The target is a DUF1273 family protein from Actinoplanes.

Target sequence: MSDFVLAGTGSRSLRTAPRGLQVEAMHLCTERVAQRVLEHGSRLVVMSGMAEGFDELLARVALRQGVRLWCVIPSKSYLRHYWGRNSLLERDRLAEAGEIVGQAWKVTYVAEQILGTTALKVDGLHINFHRNLFMTDAADDFVVWDPTSAGTAHCVKAIRQAGKWRDDMVIGPESLSRADMLPIGIVSGTPAPPEAMDRSR

Starting binder sequence: SAVETENERERRRYKRRLKKYLRQKLLKKLATASGSIRARILRLLRRLEATGDGDDPELSRQRDEFYGDVGNEDNSPYEDEEDDQ

Co-folded model of the target and the binder:
């Protein structure tokens, strides 16, 4: 039996969103992954593009549930460029990305392994968009957060072009949310910090 | 063995997907193009359709130049734009 691949796409801004929205995304993502575990068992693979925000959330949910994680990363320099940019301000984000990648079942660097280049643009597409095309071709199903954000919209366009889109792939956010009215006393939507990140506090 | 050919199979599968995507993108741009831009799109489509199973680095370079000349929404790394406040 072949693997069943669930990919995700969603906004990067989730990382800094209000706590209530982060908790909502975590709940809904956890539910969707758990549902797919019930349906597919050990055949399930979760695929993350390793952007900050929703991609990160999905990867951590998969690892927490013991589901095989497939990281599809635009290039070998991607994590340093995007996650490493924020390390000087709050936490060692690059180390956190490295911990996720180190626990992954499979890691694909699209530029180097699929395209055979270190170029940032190939065939008129930025390497980040090649990552999205690769993911939408390889995956059987998708979980989507905030489909109108700029990066997510591109991935949604690729899902539609592949003929794989369903409206029920979108798990949120809700247009009207009582989470904006809840007291905020919980740390951001990041799961319990990795051991390497305890010292950032 | 199956392990030995997996990366090669993934590469070939992705290249077919990319060709299909580029064809669609060029056809969409053709629908609203005129003049020299239309002629360039038609040349790129002819070369894309003529490409066999292998990749053509020169064709890839010509597509990169075309999208640089006429602009391309897919080419901008939107992730960098969020840092411009």
């Amino acid at each position: 039996m072949s693997d069943f691949v669930l990919a995700g796409t969603g906004s990067r801004s989730l990382r800094t969103a209000p706590r209530g929205l982060q908790v909502e995304a975590m709940h809904l993502c956890t539910e969707r992954v758990a549902q797919r575990v019930l349906e597919h068992g050990s055949r399930l693979v979760v695929m993350s593009g390793m952007a900050e925000g929703f991609d990160e959330l999905l990867a951590r949910v998969a690892l927490r549930q013991g589901v095989r994680l497939w990281c599809v990363i635009p290039s070998k320099s991607y994590l340093r460029h995007y996650w490493g940019r924020n390390s000087l301000l709050e936490r060692d984000r690059l180390a956190e990305a490295g911990e996720i990648v180190g626990q992954a079942w499979k890691v694909t660097y699209v530029a180097e392994q699929i395209l055979g280049t270190t170029a940032l643009k190939v065939d008129g597409l930025h390497i980040n968009f090649h990552r999205n095309l690769f993911m939408t071709d390889a995956a059987d199903d998708f979980v989507v957060w905030d489909p109108t954000s700029a990066g997510t919209a591109h991935c949604v366009k690729a899902i539609r072009q592949a003929g794989k889109w369903r409206d029920d792939m979108v798990i949120g956010p809700e247009s009207l949310s009582r989470a904006d009215m809840l007291p905020i006393g919980i740390v951001s939507g990041t799961p319990a910090p990795p051991e390497a990140m305890d010292r950032s506090r | 063995s199956a392990v030995e050919t997996e990366n090669e199979r993934e590469r070939r599968r992705y290249k077919r997907r990319l060709k299909k995507y580029l064809r669609q993108k060029l056809l969409k741009k053709l629908a609203t193009a005129s003049g020299s831009i239309r002629a360039r799109i038609l040349r790129l489509l002819r070369r894309l359709e003529a490409t066999g199973d292998g990749d053509d680095p020169e064709l890839s370079r010509q597509r990169d130049e075309f999208y640089g000349d006429v602009g391309n929404e897919d080419n901008s790394p939107y992730e960098d734009e969020e840092d411009d406040q």

Nothing here is measured: the structures are computer models, and every effect on binding is a prediction drawn from them.

The first mutant, Arg17→Asp/Asp80→Asn, is a far poorer predicted binder than the starting design. Arg17, in the binder's first helix, lies against target Asp137 and hydrogen-bonds to Gln161 and the Ala158 backbone, while binder Asp80 pairs with target Arg85. The mutant cannot be placed reliably, so its contacts are unknown, but an acid beside Asp137 is a plausible liability.

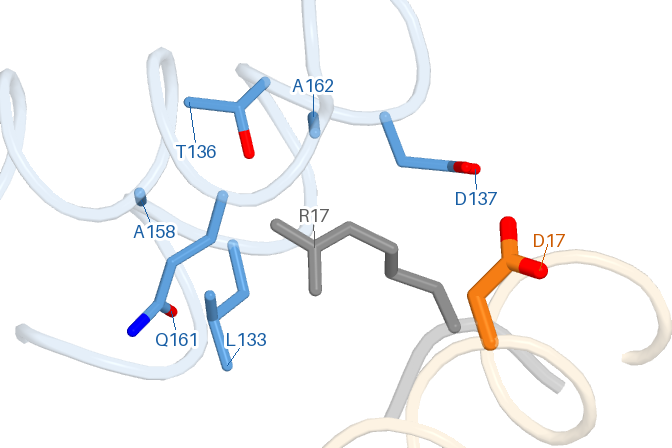
Binder Arg17→Asp near target Asp137, Ala158 and Gln161, with the old side chain gray, the new one orange and target residues blue. Here and below, any dashes link polar atoms that lie close in one sampled model; some don't hold up in repeat predictions, and the text doesn't count them.

Asn75→Asp/Tyr78→Phe leaves the prediction essentially unchanged, and the starting design remains the incumbent. In the binder's loop, Asp75 adds a salt bridge to target Lys121, while Phe78 gives up the tyrosine's faint contacts. Binder Arg17 also loses its bond to target Gln161, so gains and losses may cancel.

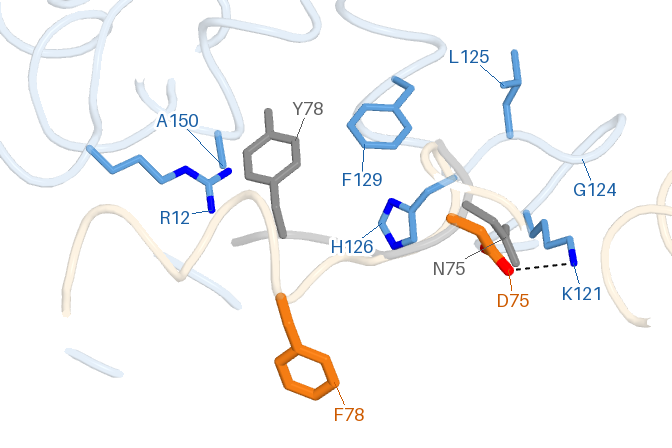
Binder Asn75→Asp/Tyr78→Phe with target Lys121, Phe129 and Ala150.

Arg17→Lys/Asn75→Gln comes out behind in the prediction. Lysine keeps the charge and the contact with target Asp137, but not the hydrogen bonds to Ala158 and Gln161, which suggests that arginine's branched head offers more than charge. Binder Gln75 also leaves target Lys121, so the cost may be shared.

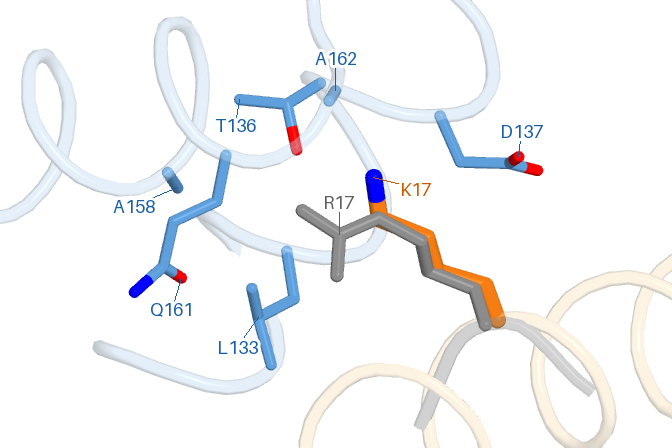
Binder Arg17→Lys beside target Asp137, Ala158 and Gln161.

Asp74→Glu/Asn75→Ser is predicted to bind better and becomes the incumbent. Binder Asp74 rests on target Leu125 and Phe129. Glutamate, one carbon longer, keeps both contacts, reaches His154 with a hydrogen bond, and forms a backbone-to-backbone bond with His126. Ser75 only grazes the target, so the added reach at 74 is the likelier explanation, although the mutations are not separated.

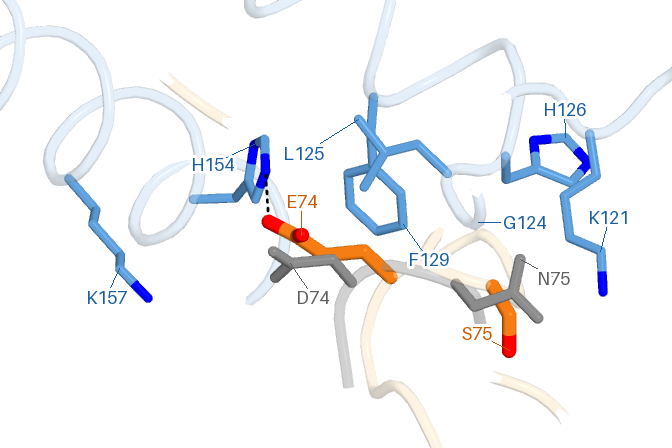
Binder Asp74→Glu/Asn75→Ser among target Leu125, His126, Phe129 and His154.

Glu73→Met/Asp80→Asn is computed to be unfavorable. Binder Asp80, in the fourth helix, now engages target Tyr82 and Arg85, whereas asparagine holds neither, and Met73 finds no lasting partner. The binder shifts, and its loop loses the hydrogen bonds from Asn72 to the target's Gly124 backbone and from Glu74 to His126.

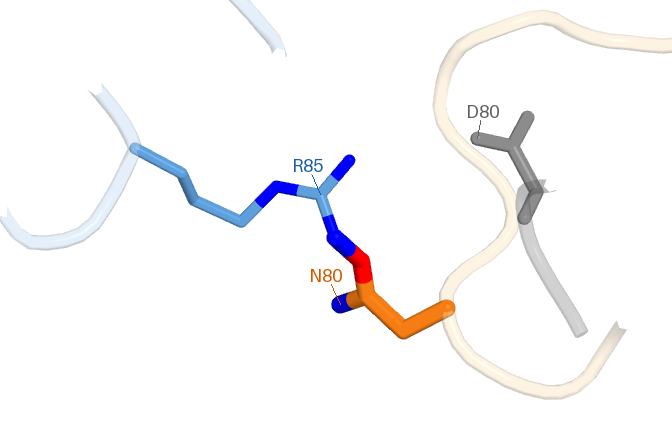
Binder Asp80→Asn near target Arg85, with the earlier binder superimposed on the new pose.

Glu6→Tyr/Lys25→Tyr is predicted to be highly damaging. In the first helix, Tyr6 still touches and hydrogen-bonds to target Lys106, but cannot replace the glutamate's salt bridge. Position 25 has no stable contact in either form. The lost charge pair may matter, though it hardly explains so large a drop alone.

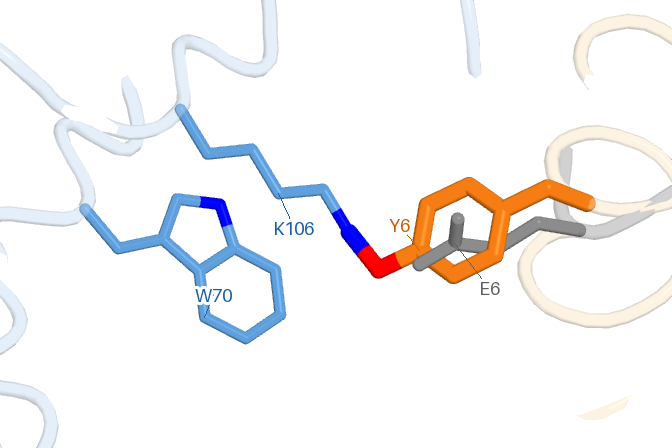
Binder Glu6→Tyr beside target Trp70 and Lys106.

Arg63→Leu/Asp84→Leu comes out ahead in the prediction and is carried forward. In the binder's third helix, Leu63 keeps the contact with target Asp123 but gives up arginine's salt bridge. Near the binder's end, Leu84 has no regular partner, and the aspartate had scarcely any. The contacts do not explain the gain, but the salt bridge appears dispensable.

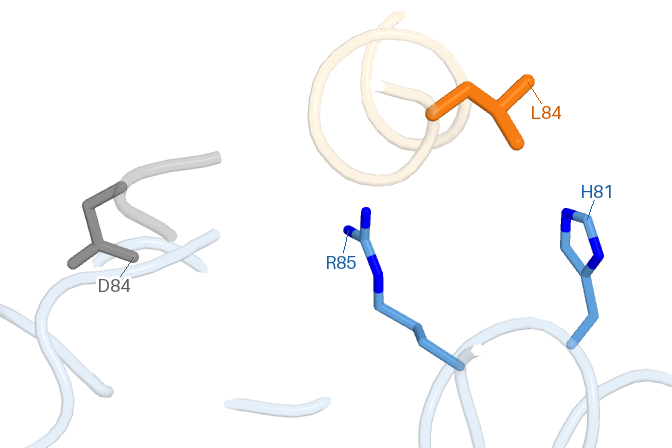
Binder Asp84→Leu near target His81 and Arg85, with the earlier binder superimposed on the new pose.

Glu10→Gln/Leu18→Gly is predicted to bind much worse. Neutral Gln10 loses the salt bridge to target Lys106 and most of the contact with Phe134. Gly18 removes the side chain that rests on target His130, and glycine also tends to destabilize helices. Either change could loosen the first helix's hold.

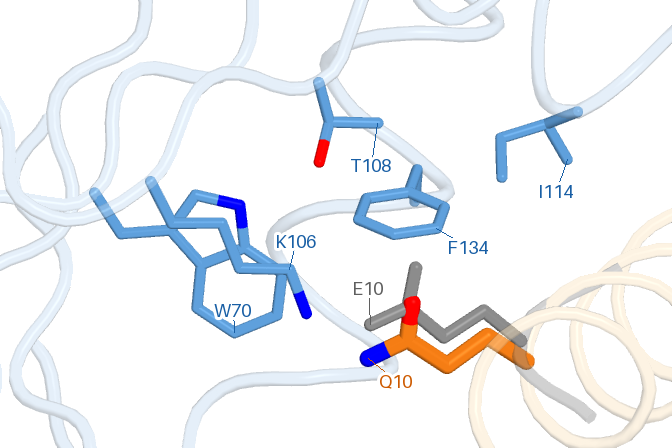
Binder Glu10→Gln with target Trp70, Lys106 and Phe134.

Leu63→Ala/Glu73→Met falls far behind in the prediction. Ala63 still touches target Asp123, though with a smaller side chain, and Met73 merely brushes Gly124. Binder Asn72 loses its bond to target Gly124, and Glu74 loses hold of His154. Both mutants carrying Met73 disturb this loop, which casts suspicion on the methionine without clearing the alanine.

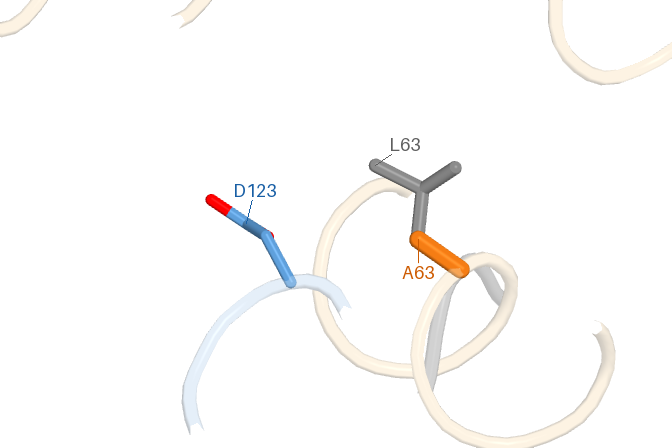
Binder Leu63→Ala beside target Asp123.

Glu6→Lys/Ser60→Glu is a poorer predicted binder. Lys6 puts a positive charge beside target Lys106, where there was a salt bridge, and Glu60 puts a negative charge beside target Asp123, where serine made a hydrogen bond. Repulsion at either site, or both, is the natural reading.

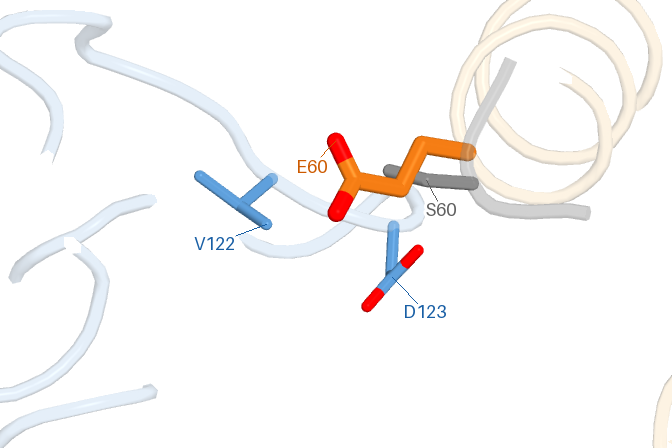
Binder Ser60→Glu next to target Val122 and Asp123.

Asn72→Glu/Asp80→Asn is also computed to be unfavorable. Glu72 drops the hydrogen bond to the target's Gly124 backbone, and Asn80 loses target Tyr82. Binder Glu73 gains a salt bridge to target Lys121, but Glu74 and Pro77 slip from His126, suggesting that Asn72 helps to seat the loop.

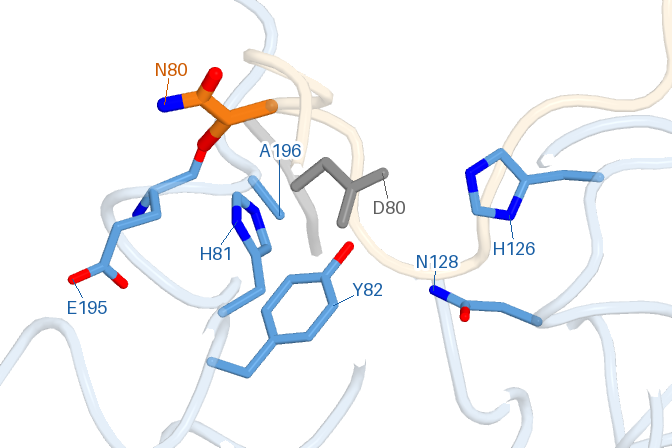
Binder Asp80→Asn near target His81, Tyr82 and Asn128.

Asp80→Gly/Asp83→Glu is predicted to be tolerated, with no gain to justify keeping it. Gly80 abandons target Tyr82, while Glu83 keeps the salt bridge to target Arg12 but not that to Arg85. Since the side chain at 80 can go, the earlier Asn80 mutants may have suffered mainly from their accompanying mutations.

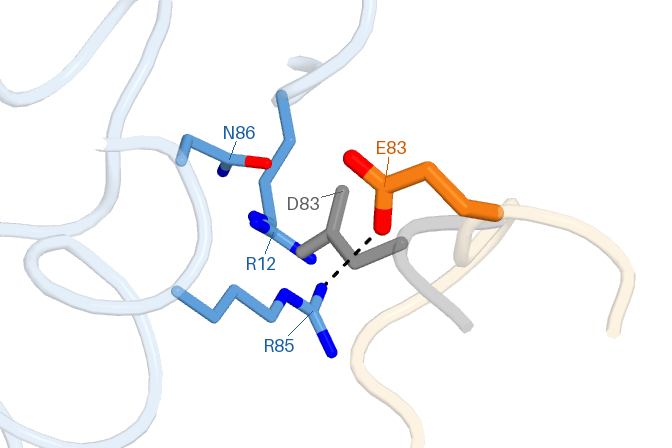
Binder Asp83→Glu with target Arg12 and Arg85, the earlier binder superimposed on the new pose.

Asp83→Gly/Leu84→Ser makes no real difference to the prediction, and the incumbent stays. Gly83 forfeits the salt bridges to target Arg12 and Arg85, and Ser84 is as detached as the leucine. Charge pairs at the end of a chain are often exposed and mobile, which may be why these count for little. The result also hints that Leu63, rather than Leu84, supplied the earlier gain.

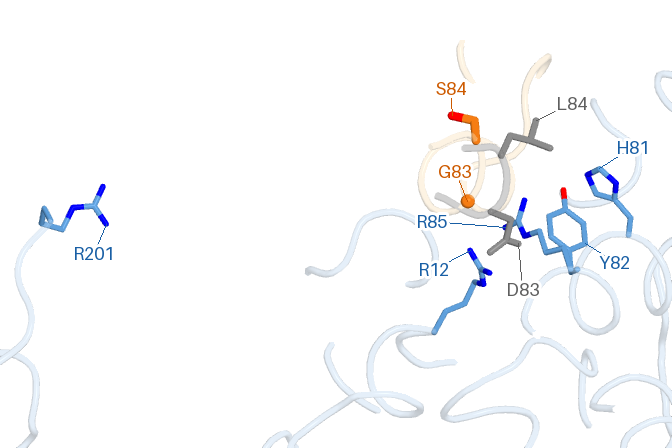
Binder Asp83→Gly/Leu84→Ser near target Arg12, Tyr82 and Arg85.

Arg17→Glu/Glu74→Asp is predicted to bind worse. Glu17 brings a like charge to target Asp137 and loses the hydrogen bonds to Thr136, Ala158 and Gln161. The shorter Asp74 retains a salt bridge to target Lys157 but lets go of Leu125, His126, Phe129 and His154. Both changes fit the earlier results, although their shares are unknown.

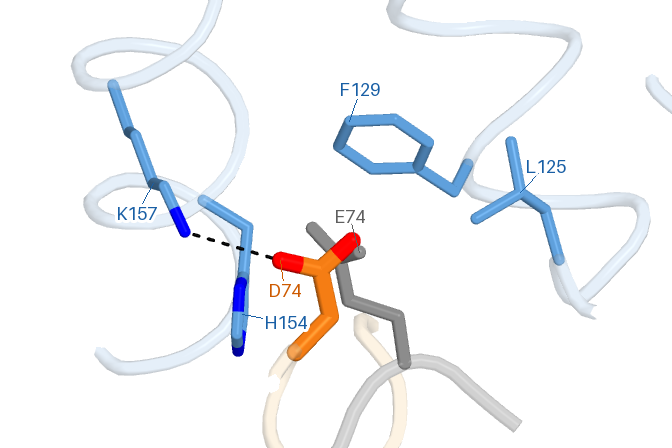
Binder Glu74→Asp among target Leu125, Phe129, His154 and Lys157.

Asp80→Ile/Glu82→Tyr comes out level in the prediction and is not retained. Ile80 trades a hydrogen bond to target Tyr82 for packing against that ring and His81. The binder's own new Tyr82 has no lasting contact, so the glutamate's salt bridge to target Arg12 is lost. Again the binder's tail seems permissive.

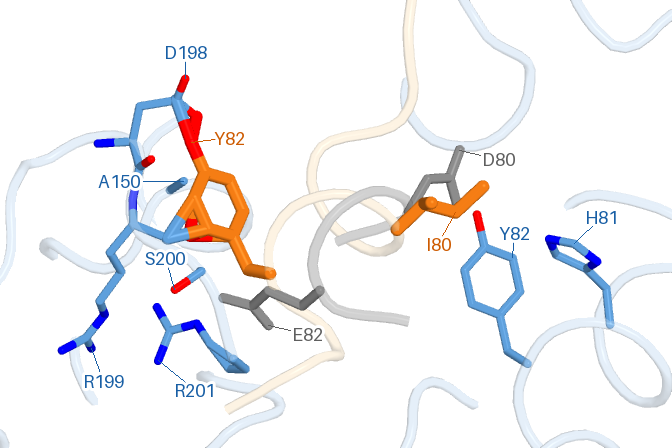
Binder Asp80→Ile/Glu82→Tyr near target His81 and Tyr82.

Asp64→Asn/Ser76→Arg is predicted to be advantageous and becomes the incumbent. Asn64, in the third helix, preserves the hydrogen bonds to the target's Asp123 and Gly124 backbone and adds packing on Lys121. Arg76, like the serine, only skims target His126 and Phe129. Removing a negative charge near Asp123 may help, though neither mutation is tested alone.

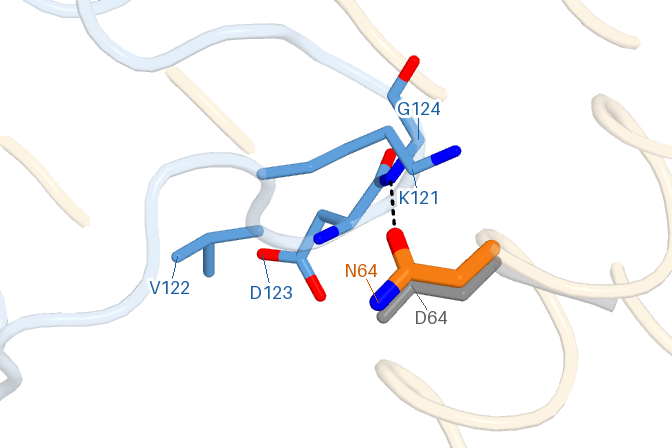
Binder Asp64→Asn beside target Lys121, Asp123 and Gly124.

Tyr21→Met/Ser75→Gln is computed to be unfavorable. Met21 still lies on target Leu125 and Leu133 but misses Gln161, and binder Tyr14 loses its hydrogen bond to the target's His130 backbone. Gln75 gains hydrogen bonds to target Lys121 and Gly124, yet the pair still falls short. The broad aromatic ring at 21 may help position the first helix.

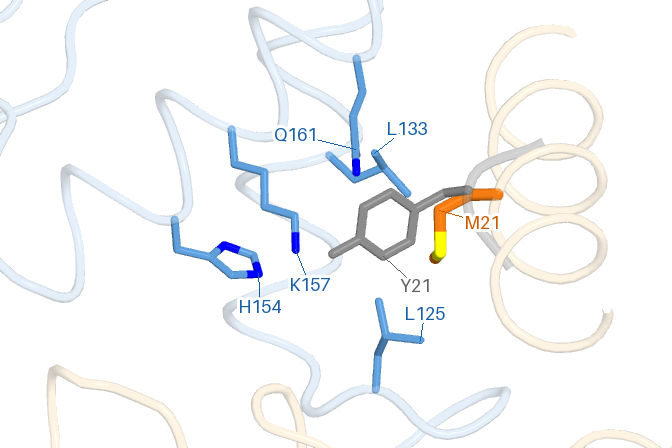
Binder Tyr21→Met against target Leu125, Leu133 and Gln161.

Leu18→Asn/Ser60→Asp comes out behind in the prediction. Asn18 exchanges nonpolar packing on target His130 for a hydrogen bond to Asp123. Asp60 keeps serine's bond to the Asp123 backbone, but replaces the side-chain bond with a meeting of like charges. Lost packing and repulsion are both credible causes.

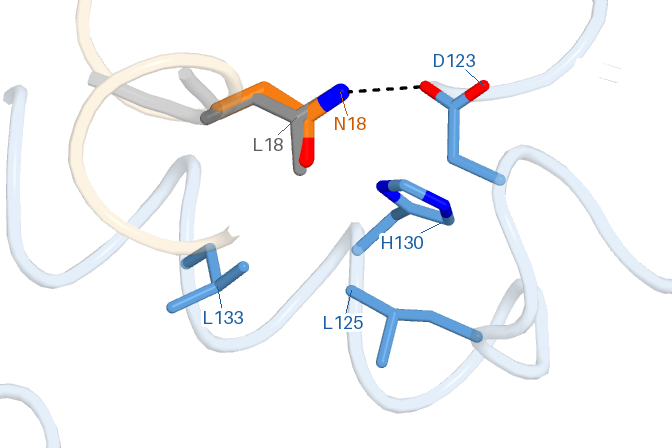
Binder Leu18→Asn with target Asp123, Leu125 and His130.

The best design overall carries Arg63→Leu/Asp64→Asn/Asp74→Glu/Asn75→Ser/Ser76→Arg/Asp84→Leu. It is a far better predicted binder than the starting design, and its interface is modelled with confidence.

Final binder sequence: SAVETENERERRRYKRRLKKYLRQKLLKKLATASGSIRARILRLLRRLEATGDGDDPELSRQLNEFYGDVGNEESRPYEDEEDLQ

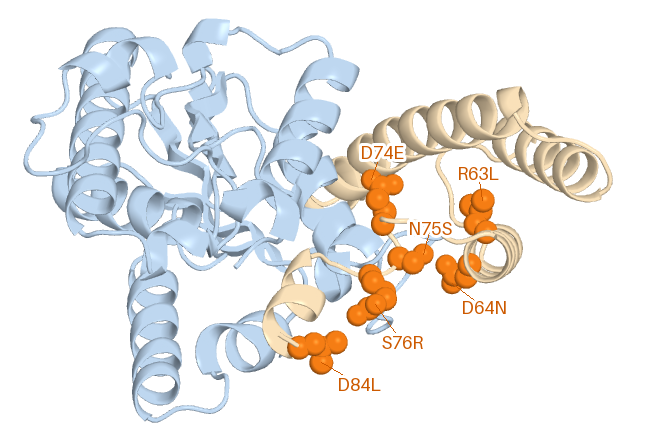
The final complex, with the target pale blue, the binder pale orange and the side chains that differ from the start as orange spheres.

The predictions favor a first helix that combines nonpolar packing with well-placed charges, although paired mutations make each position's role an inference. Binder Tyr14, never mutated, lies among target Ile114, Leu115, His130, Leu133 and Phe134, and leucine at 18 and tyrosine at 21 extend that packing. Glutamates at 6 and 10 suit target Lys106, while arginine at 17 suits Asp137 and hydrogen-bonds to the residues around it.

Facing the target's loop from Lys121 to His126, the predictions favor neutral side chains: serine at 60, leucine at 63, and asparagine at 64 and 72 to bond with the backbone. Position 74 is best served by glutamate, long enough to lie across target Leu125 and Phe129 and reach His154. Binder Tyr78 and Glu79 also contact the target, though phenylalanine appears tolerated at 78 and position 79 is untested. Positions 80 and 82 to 84 accept varied side chains.

The changes to avoid, on these predictions, are acids at 17 or 60, loss of the negative charge at 6 or 10, small or polar replacements for Leu18, and mutations at 72 or 73 that unseat the binder's loop. A new salt bridge or hydrogen bond is not enough in itself to improve predicted binding, particularly when existing packing or backbone bonds are lost along the way.